Nanobody design against a Mos1 transposase HTH domain-containing protein

A binding site that mixes exposed hydrophobic side chains with acidic and basic ones poses a chemical problem: covering the greasy surface also strips water from the neighbouring charges, which then need new partners. The site here, formed by helices and loop residues, was of that kind. The target was the Mos1 transposase HTH domain-containing protein of Eumeta variegata, possibly a single domain of it, and the binder was a nanobody (VHH).

Target sequence: MSAESSNLSNIEHRAVIKYFVKKGKTPKEIFEDMVLVLQESAPSYTMVKKWARLFQQGRESCEDDPRPGRPVTVVTEENVRKIEKLVLADRRIKLWQTAEVLQISKERVGEIIHEHMNMRKISAR

Starting nanobody: QVQLVESGGGLVQAEGSLRLSCLVSGDDFSDLILGWYRQAPGKQREFVARIFSSGRTQYADSVRGRFTISKDNSKKTLYLQMGSLQPEDTAVYYCRLNDSEDYWGQGTQVTVSS

Predicted structure:
Amino acid sequence: MSAESSNLSNIEHRAVIKYFVKKGKTPKEIFEDMVLVLQESAPSYTMVKKWARLFQQGRESCEDDPRPGRPVTVVTEENVRKIEKLVLADRRIKLWQTAEVLQISKERVGEIIHEHMNMRKISAR
Amino acid sequence: QVQLVESGGGLVQAEGSLRLSCLVSGDDFSDLILGWYRQAPGKQREFVARIFSSGRTQYADSVRGRFTISKDNSKKTLYLQMGSLQPEDTAVYYCRLNDSEDYWGQGTQVTVSS
């Protein structure tokens, strides 16, 4: 009935792109097929190229990436492990020394220690 | 950056013919999906015709059999041969790259008098 009921979502477009990548089609071949069938509702060539390359490089998920602008100071498992290693090697190490080694702010080191390491220290004893 | 320049519009009598041209600047002209759209006064822009890199064509039902889309890769030019023109074909005609998010060009006016 309506064009909206026949339109594919962005995730559905990506699933189609993934399928064609598995068939060995190039981004241009994928885009032309999608325009032929979907006409005005086809994704842009830029989007087809992006997702085809992602799937060619091993991406499996059709989901959106995490939103741009998430704080760069989001705690990572890598930073937690690095701080743990430094603290275990020298229990007297200061926040500013740890921050200098890791190249993140002193405030960020303190957050990681408070949130992630204090809760684990008890279990080791 | 790709640029599109439409030309060839004008005033023509009903049942007449006209050929529109679109010069396309940019890389890979032969690989592009190219098309024509039109906008009549008071109406939304509508699809007219498109040509794929393979040479396959699509047409709106309203122009099928009267209009022919073609291209010349050496001249980087898209064409629309319009025949059996009717007053209802009066519109601004726009050239488009289907893989472009660029602004539409200025268009070329076609006016068909009775």
């Amino acid at each position: 009935m309506s064009a909206e009921s026949s339109n594919l979502s962005n995730i559905e477009h990506r699933a189609v792109i993934k399928y064609f990548v598995k068939k060995g089609k190039t981004p241009k071949e994928i885009f032309e097929d999608m325009v032929l069938v979907l006409q005005e509702s086809a994704p842009s060539y830029t989007m087809v190229k992006k997702w085809a390359r992602l799937f060619q490089q091993g991406r499996e998920s059709c989901e959106d990436d995490p939103r741009p602008g998430r704080p760069v100071t989001v705690v990572t498992e890598e930073n937690v492990r690095k701080i743990e290693k430094l603290v275990l090697a020298d229990r007297r190490i200061k926040l500013w020394q740890t921050a200098e080694v890791l190249q993140i702010s002193k405030e960020r080191v303190g957050e990681i220690i408070h949130e992630h390491m204090n809760m684990r220290k008890i279990s080791a004893r | 950056q790709v640029q599109l320049v439409e030309s060839g519009g004008g005033l023509v009598q009903a049942e007449g013919s006209l050929r529109l041209s679109c010069l396309v600047s940019g890389d890979d002209f032969s690989d592009l999906i190219l098309g024509w759209y039109r906008q009549a006064p008071g109406k939304q822009r509508e699809f007219v015709a498109r040509i794929f890199s393979s040479g396959r064509t699509q047409y709106a039902d309203s122009v099928r059999g009267r209009f022919t889309i073609s291209k010349d890769n050496s001249k980087k030019t898209l064409y629309l041969q319009m025949g059996s023109l009717q007053p209802e074909d009066t519109a601004v005609y726009y050239c488009r790259l289907n893989d472009s998010e660029d602004y539409w060009g200025q268009g070329t006016q076609v006016t068909v008098s009775s």

Every structure and every effect on binding described here came from computation, not experiment. Numbering runs sequentially along each chain, without an antibody scheme, and residues belong to the nanobody unless marked as the target's. Each variant was made from, and compared with, the best design up to that point, called the template.

Variant 1. With R50G/S53R/R56Y, all in CDR2, predicted affinity fell sharply. In the template, R50 lay against target V35 and formed a salt bridge with target E40, S53 hydrogen-bonded to target E32, and R56 rested on target L36. The variant could not be placed reliably on the target. Glycine can supply neither of the R50 contacts, which is a plausible cause, but the three mutations were not separated.

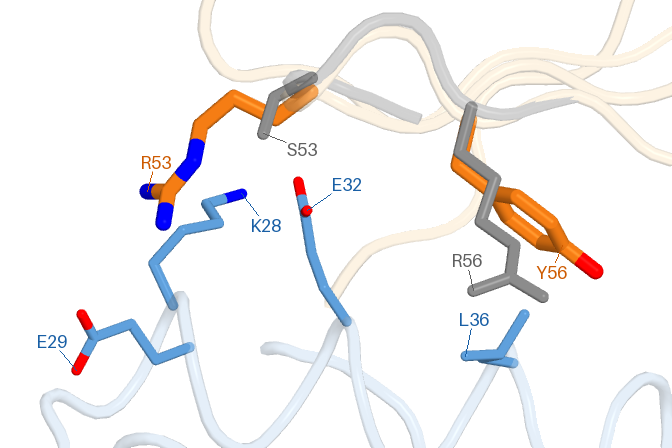
R56Y and S53R, overlaid on the template's pose, with old side chains in gray, new ones in orange and target K28, E29, E32 and L36 in blue. Only one of the repeated predictions is pictured each time, with dashes for its possible hydrogen bonds; only those that persist from model to model count as bonds in the text.

Variant 2. D31T, in CDR1, left predicted affinity about the same and was not kept. Both residues hydrogen-bonded to target K28 through their backbone, which may explain why the side chain mattered little. Elsewhere, E101 lost its contacts with target S44 at no evident cost.

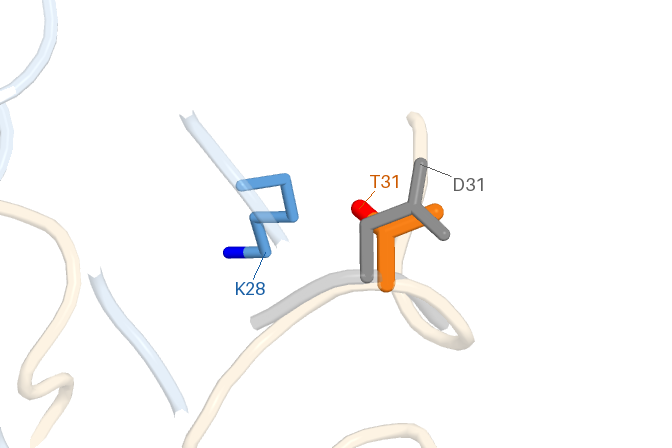
D31T beside target K28.

Variant 3. N98R, in CDR3, came out ahead in the prediction and became the template. N98 had only grazed target F31, whereas R98 packed against target F31 and V35 and hydrogen-bonded to the backbone of target Q39. Arginine probably suited this spot because its long stem can cover hydrophobic surface while its tip reaches a polar partner. Nearby contacts also shifted: S100 gained hydrogen bonds to target T46 and K49, while D99 came away from target F31 and E101 from target S44.

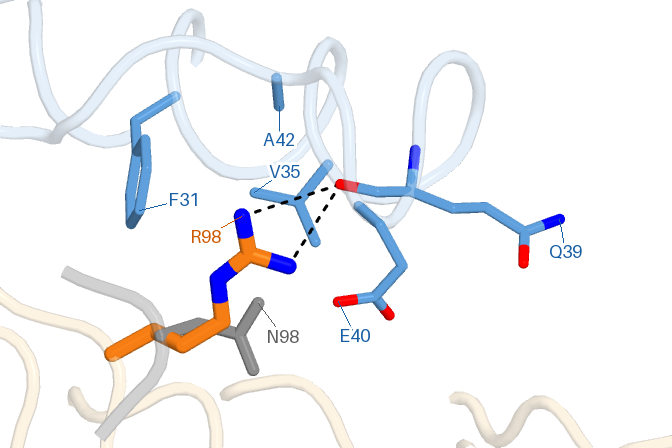
N98R with target F31, V35, Q39, E40 and A42.

Variant 4. F52G/S53F/R96S was expected to hurt. In CDR2, the F52 ring had covered target E32, V35 and L36, and glycine kept only a faint contact with the first. F53 packed against target K28 and E32 but gave up the serine's hydrogen bonds. In CDR3, S96 lost the salt bridge to target E40. The new ring, along with new contacts from D31 and S54, apparently could not repay these losses.

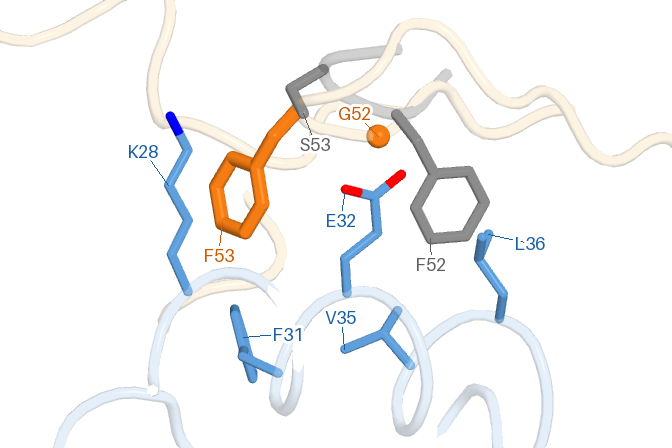
S53F and F52G with target K28, F31, E32, V35 and L36.

Variant 5. For I33K/R96Y/D99G, predicted affinity decreased greatly, and no dependable binding pose emerged. I33, in CDR1, had sat against target F31, E32 and V35, while R96 and D99 had formed salt bridges with target E40 and K28, respectively. Putting a charge on a largely hydrophobic patch could have been costly, as could losing the ion pairs.

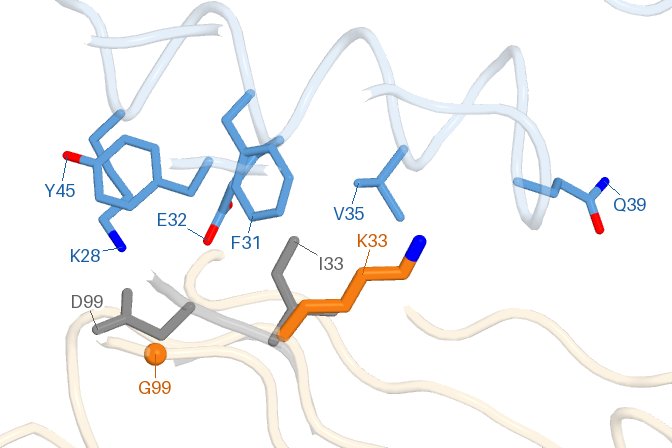
I33K and D99G, overlaid on the template's pose, near target K28, F31, E32, V35 and Y45.

Variant 6. I33F/R50F/R98F came out far behind in the prediction. All three original residues had touched target V35, and the arginines also bound target E40 and the backbone of target Q39. The modelled complex was too uncertain to assign new contacts. Phenylalanine cannot replace those polar bonds, and three rigid rings may have crowded one small patch.

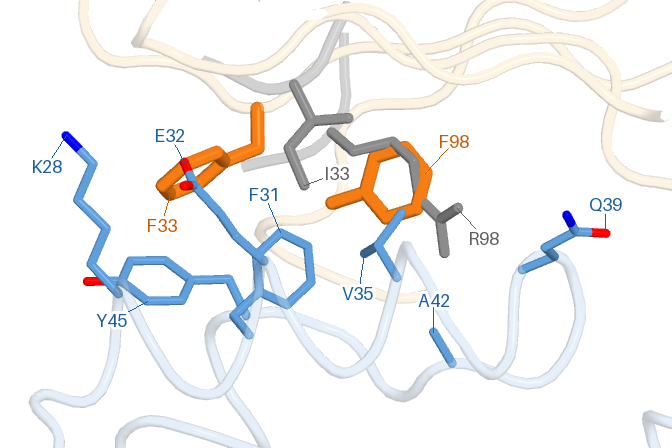
R98F and I33F with target F31, E32, V35 and Q39.

Variant 7. R50P/D99F/S100Y was expected to be a much weaker binder. P50 lost the contacts with target V35 and E40. In CDR3, F99 traded a salt bridge with target K28 for packing against target Y45, while Y100 lay against target Y45 and T46 and no longer bonded to target K49. The added aromatic contact was probably outweighed by the loss of R50, and proline may also have strained the backbone.

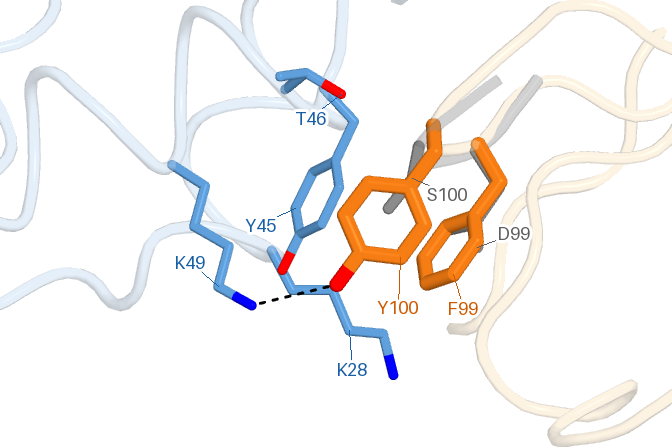
S100Y and D99F with target K28, Y45, T46 and K49.

Variant 8. With D31T/D99G/S100E, predicted affinity rose, and all three mutations joined N98R in the template. E100 kept the backbone hydrogen bond to target T46, added packing against target Y45, and replaced the serine's hydrogen bond to target K49 with a salt bridge. G99 gave up its salt bridge to target K28, while T31 made a backbone hydrogen bond to that lysine, which D31 had only brushed in the preceding template. An acid placed near a target lysine is a plausible source of the gain, though S100E was not tested alone.

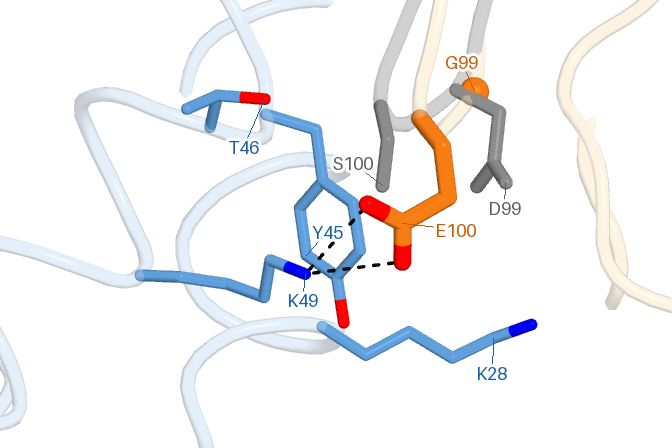
S100E and D99G with target K28, Y45, T46 and K49.

Variant 9. Q58S, in CDR2, decreased predicted affinity. Q58 had hydrogen-bonded to the backbone of target L36, and S58 made no lasting contact. Serine can also donate a hydrogen bond, but it was presumably too short to span the gap.

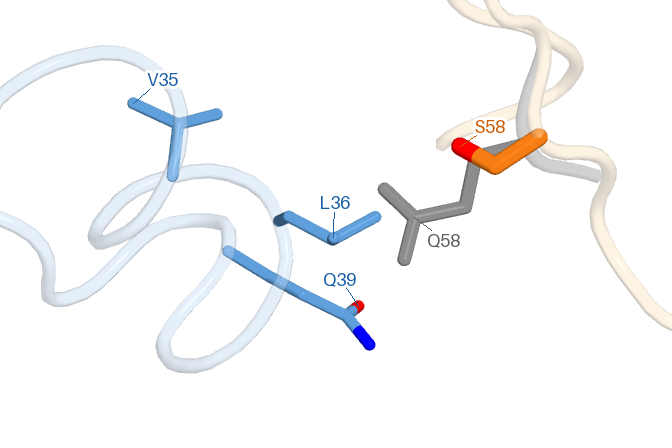
Q58S with target V35, L36 and Q39.

Variant 10. I33N/F52Y/G99F was expected to hurt badly, and the prediction settled on no trustworthy pose. I33 and F52 had together covered target F31, E32, V35 and L36, while G99 had hardly reached target Y45. A polar asparagine would suit that hydrophobic surface poorly, although the added hydroxyl at position 52 or the bulk at 99 may have contributed.

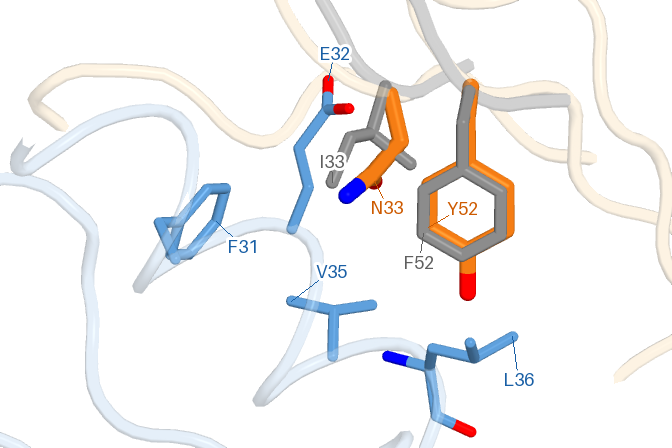
F52Y and I33N with target F31, E32, V35 and L36.

Variant 11. D28L/L32S/S53T increased predicted affinity, and all three mutations were carried forward. T53 kept the serine's backbone and side-chain hydrogen bonds to target E32 and added packing against target K28 and E32. In CDR1, neither L28 nor S32 held a steady contact, and of their predecessors only L32 had brushed target K28. The backbone bonds from T31 to target K28 and from E100 to target T46 were lost. Threonine's extra methyl group is the most visible explanation, but an indirect effect of the CDR1 mutations cannot be excluded.

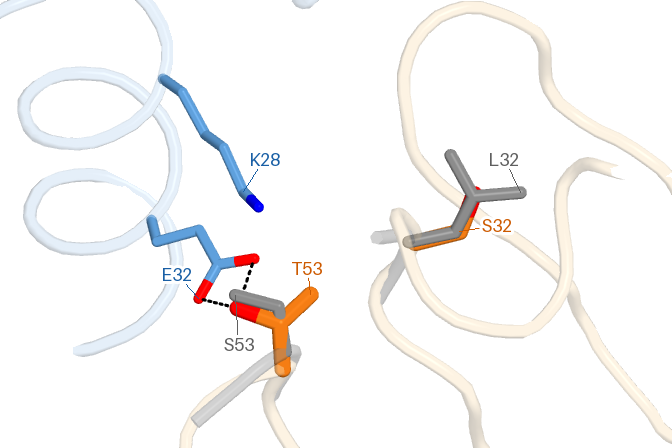
S53T and L32S with target K28 and E32.

Variant 12. R50K came out behind in the prediction. Despite keeping the positive charge, K50 only skimmed target V35, Q39 and E40, losing both the packing and the salt bridge. The position appears to depend on arginine's longer reach and its flat guanidinium group, which pairs well with a carboxylate.

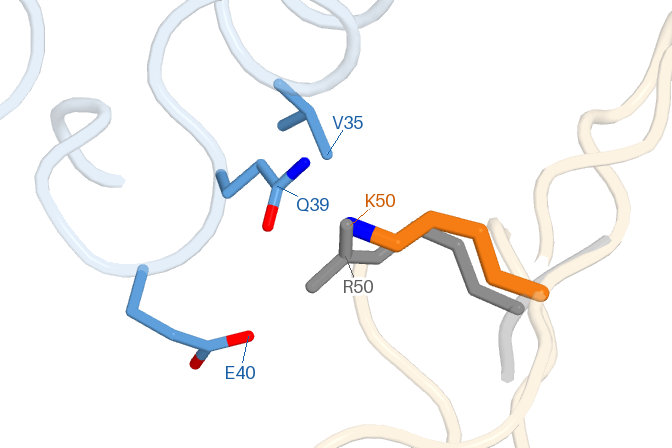
R50K with target V35, Q39 and E40.

Variant 13. With F52Y/R96K/R98H, predicted affinity fell steeply. Y52 preserved the ring's packing and added a hydrogen bond to the backbone of target L36. However, K96 lost the salt bridge to target E40, and H98 held on to target F31 but no longer reached target V35 or Q39. The contacts point to the two arginine replacements as the likelier causes.

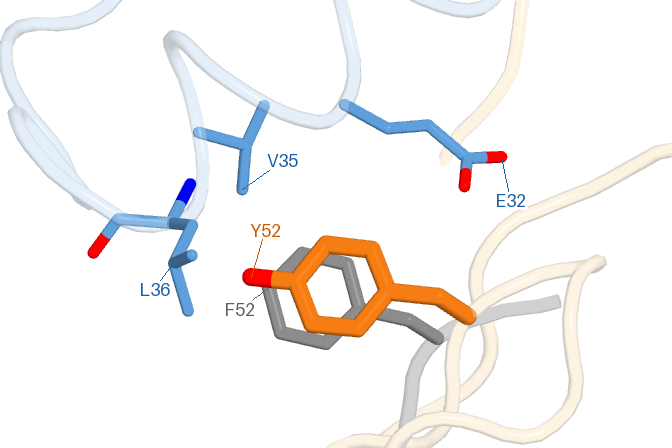
F52Y with target E32, V35 and L36.

Variant 14. R98F was expected to be a weaker binder. The ring still packed against target F31 and V35 but could not hydrogen-bond to the backbone of target Q39. This suggests that hydrophobic cover was only part of the contribution of R98, and that its polar, charged tip also mattered.

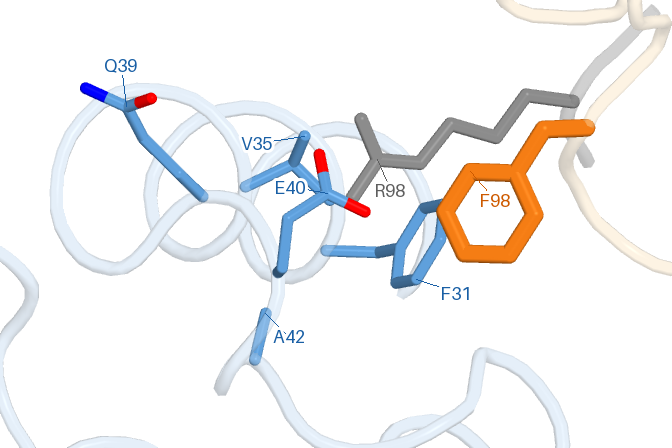
R98F with target F31, V35, Q39, E40 and A42.

Variant 15. R50D/S54L/Q58N produced a large decrease in predicted affinity. D50 lost the contacts with target V35 and E40, and the shorter N58 lost the hydrogen bond to the backbone of target L36. L54, like the serine before it, scarcely met target E32. Framework residue Y37 also stopped packing against target E40. Replacing that glutamate's positive partner with another acid probably did much of the damage.

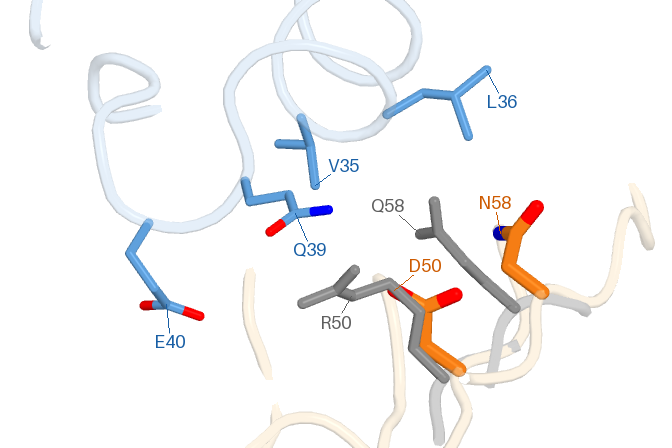
Q58N and R50D with target V35, L36, Q39 and E40.

Variant 16. R96K on its own was expected to hurt. The salt bridge to target E40 disappeared and no other contact changed. As at position 50, lysine seemed to lack the reach or geometry to stand in for arginine. The drop was smaller than in variant 13, implying that the other mutations there had added to the loss.

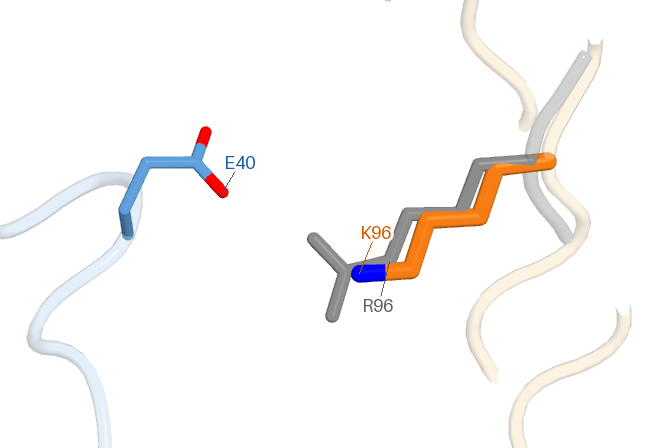
R96K beside target E40.

Variant 17. R50H/T53D/R56L finished far behind in the prediction. H50 lost the salt bridge to target E40 and only grazed target V35, while R98 picked up a salt bridge to target E40 but left target F31. D53 paired with target K28, yet also brought its negative charge close to target E32. L56 rested on target L36 as the arginine had. The loss of R50 and the repulsion at position 53 are both plausible causes.

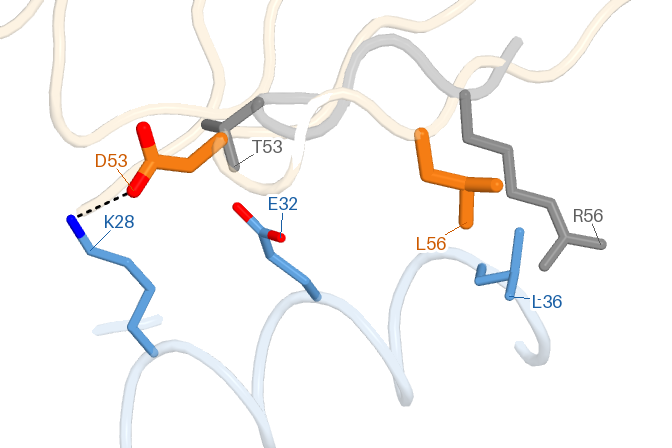
T53D and R56L with target K28, E32 and L36.

The best design overall was variant 11, which carried D28L/D31T/L32S/S53T/N98R/D99G/S100E relative to the start. It was expected to be a much stronger binder than the starting nanobody, and its interface was modelled with moderate confidence.

Final nanobody: QVQLVESGGGLVQAEGSLRLSCLVSGDLFSTSILGWYRQAPGKQREFVARIFTSGRTQYADSVRGRFTISKDNSKKTLYLQMGSLQPEDTAVYYCRLRGEEDYWGQGTQVTVSS

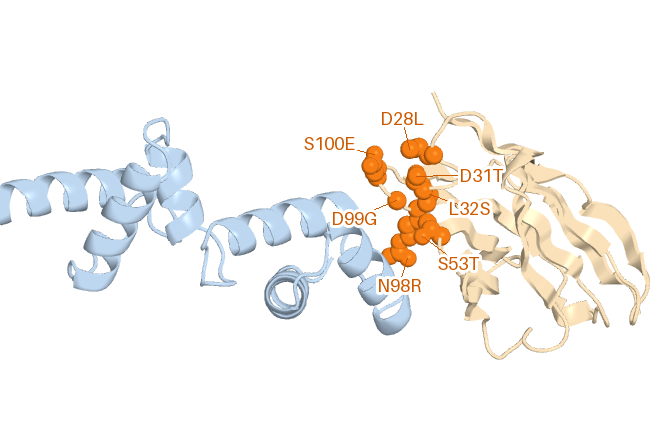
The whole final complex, with the target in pale blue, the nanobody in pale orange and the side chains that differ from the start as orange spheres.

The predictions favored a binder that surrounds target E40 with polar partners while covering target F31, V35 and L36. Single mutations gave the firmest evidence. They supported arginine at positions 50 and 96 for salt bridges to target E40, arginine at 98 to combine hydrophobic packing with a bond to the backbone of target Q39, and glutamine at 58 to reach the backbone of target L36. Y37 also hydrogen-bonded to target E40 but was never varied.

Combined mutations gave weaker support for isoleucine at 33 and phenylalanine at 52 over the hydrophobic patch, a small hydroxyl-bearing threonine at 53 by target K28 and E32, and glutamate at 100, whose remaining contact in the final model was with target Y45. At position 56, either arginine or leucine could rest on target L36. The predictions disfavored replacing either arginine at 50 or 96, even with lysine, shortening the side chain at 58, and trading the polar tip at 98 for a ring. Less certainly, they also argued against polar or bulky residues at 33 and an acid next to target E32.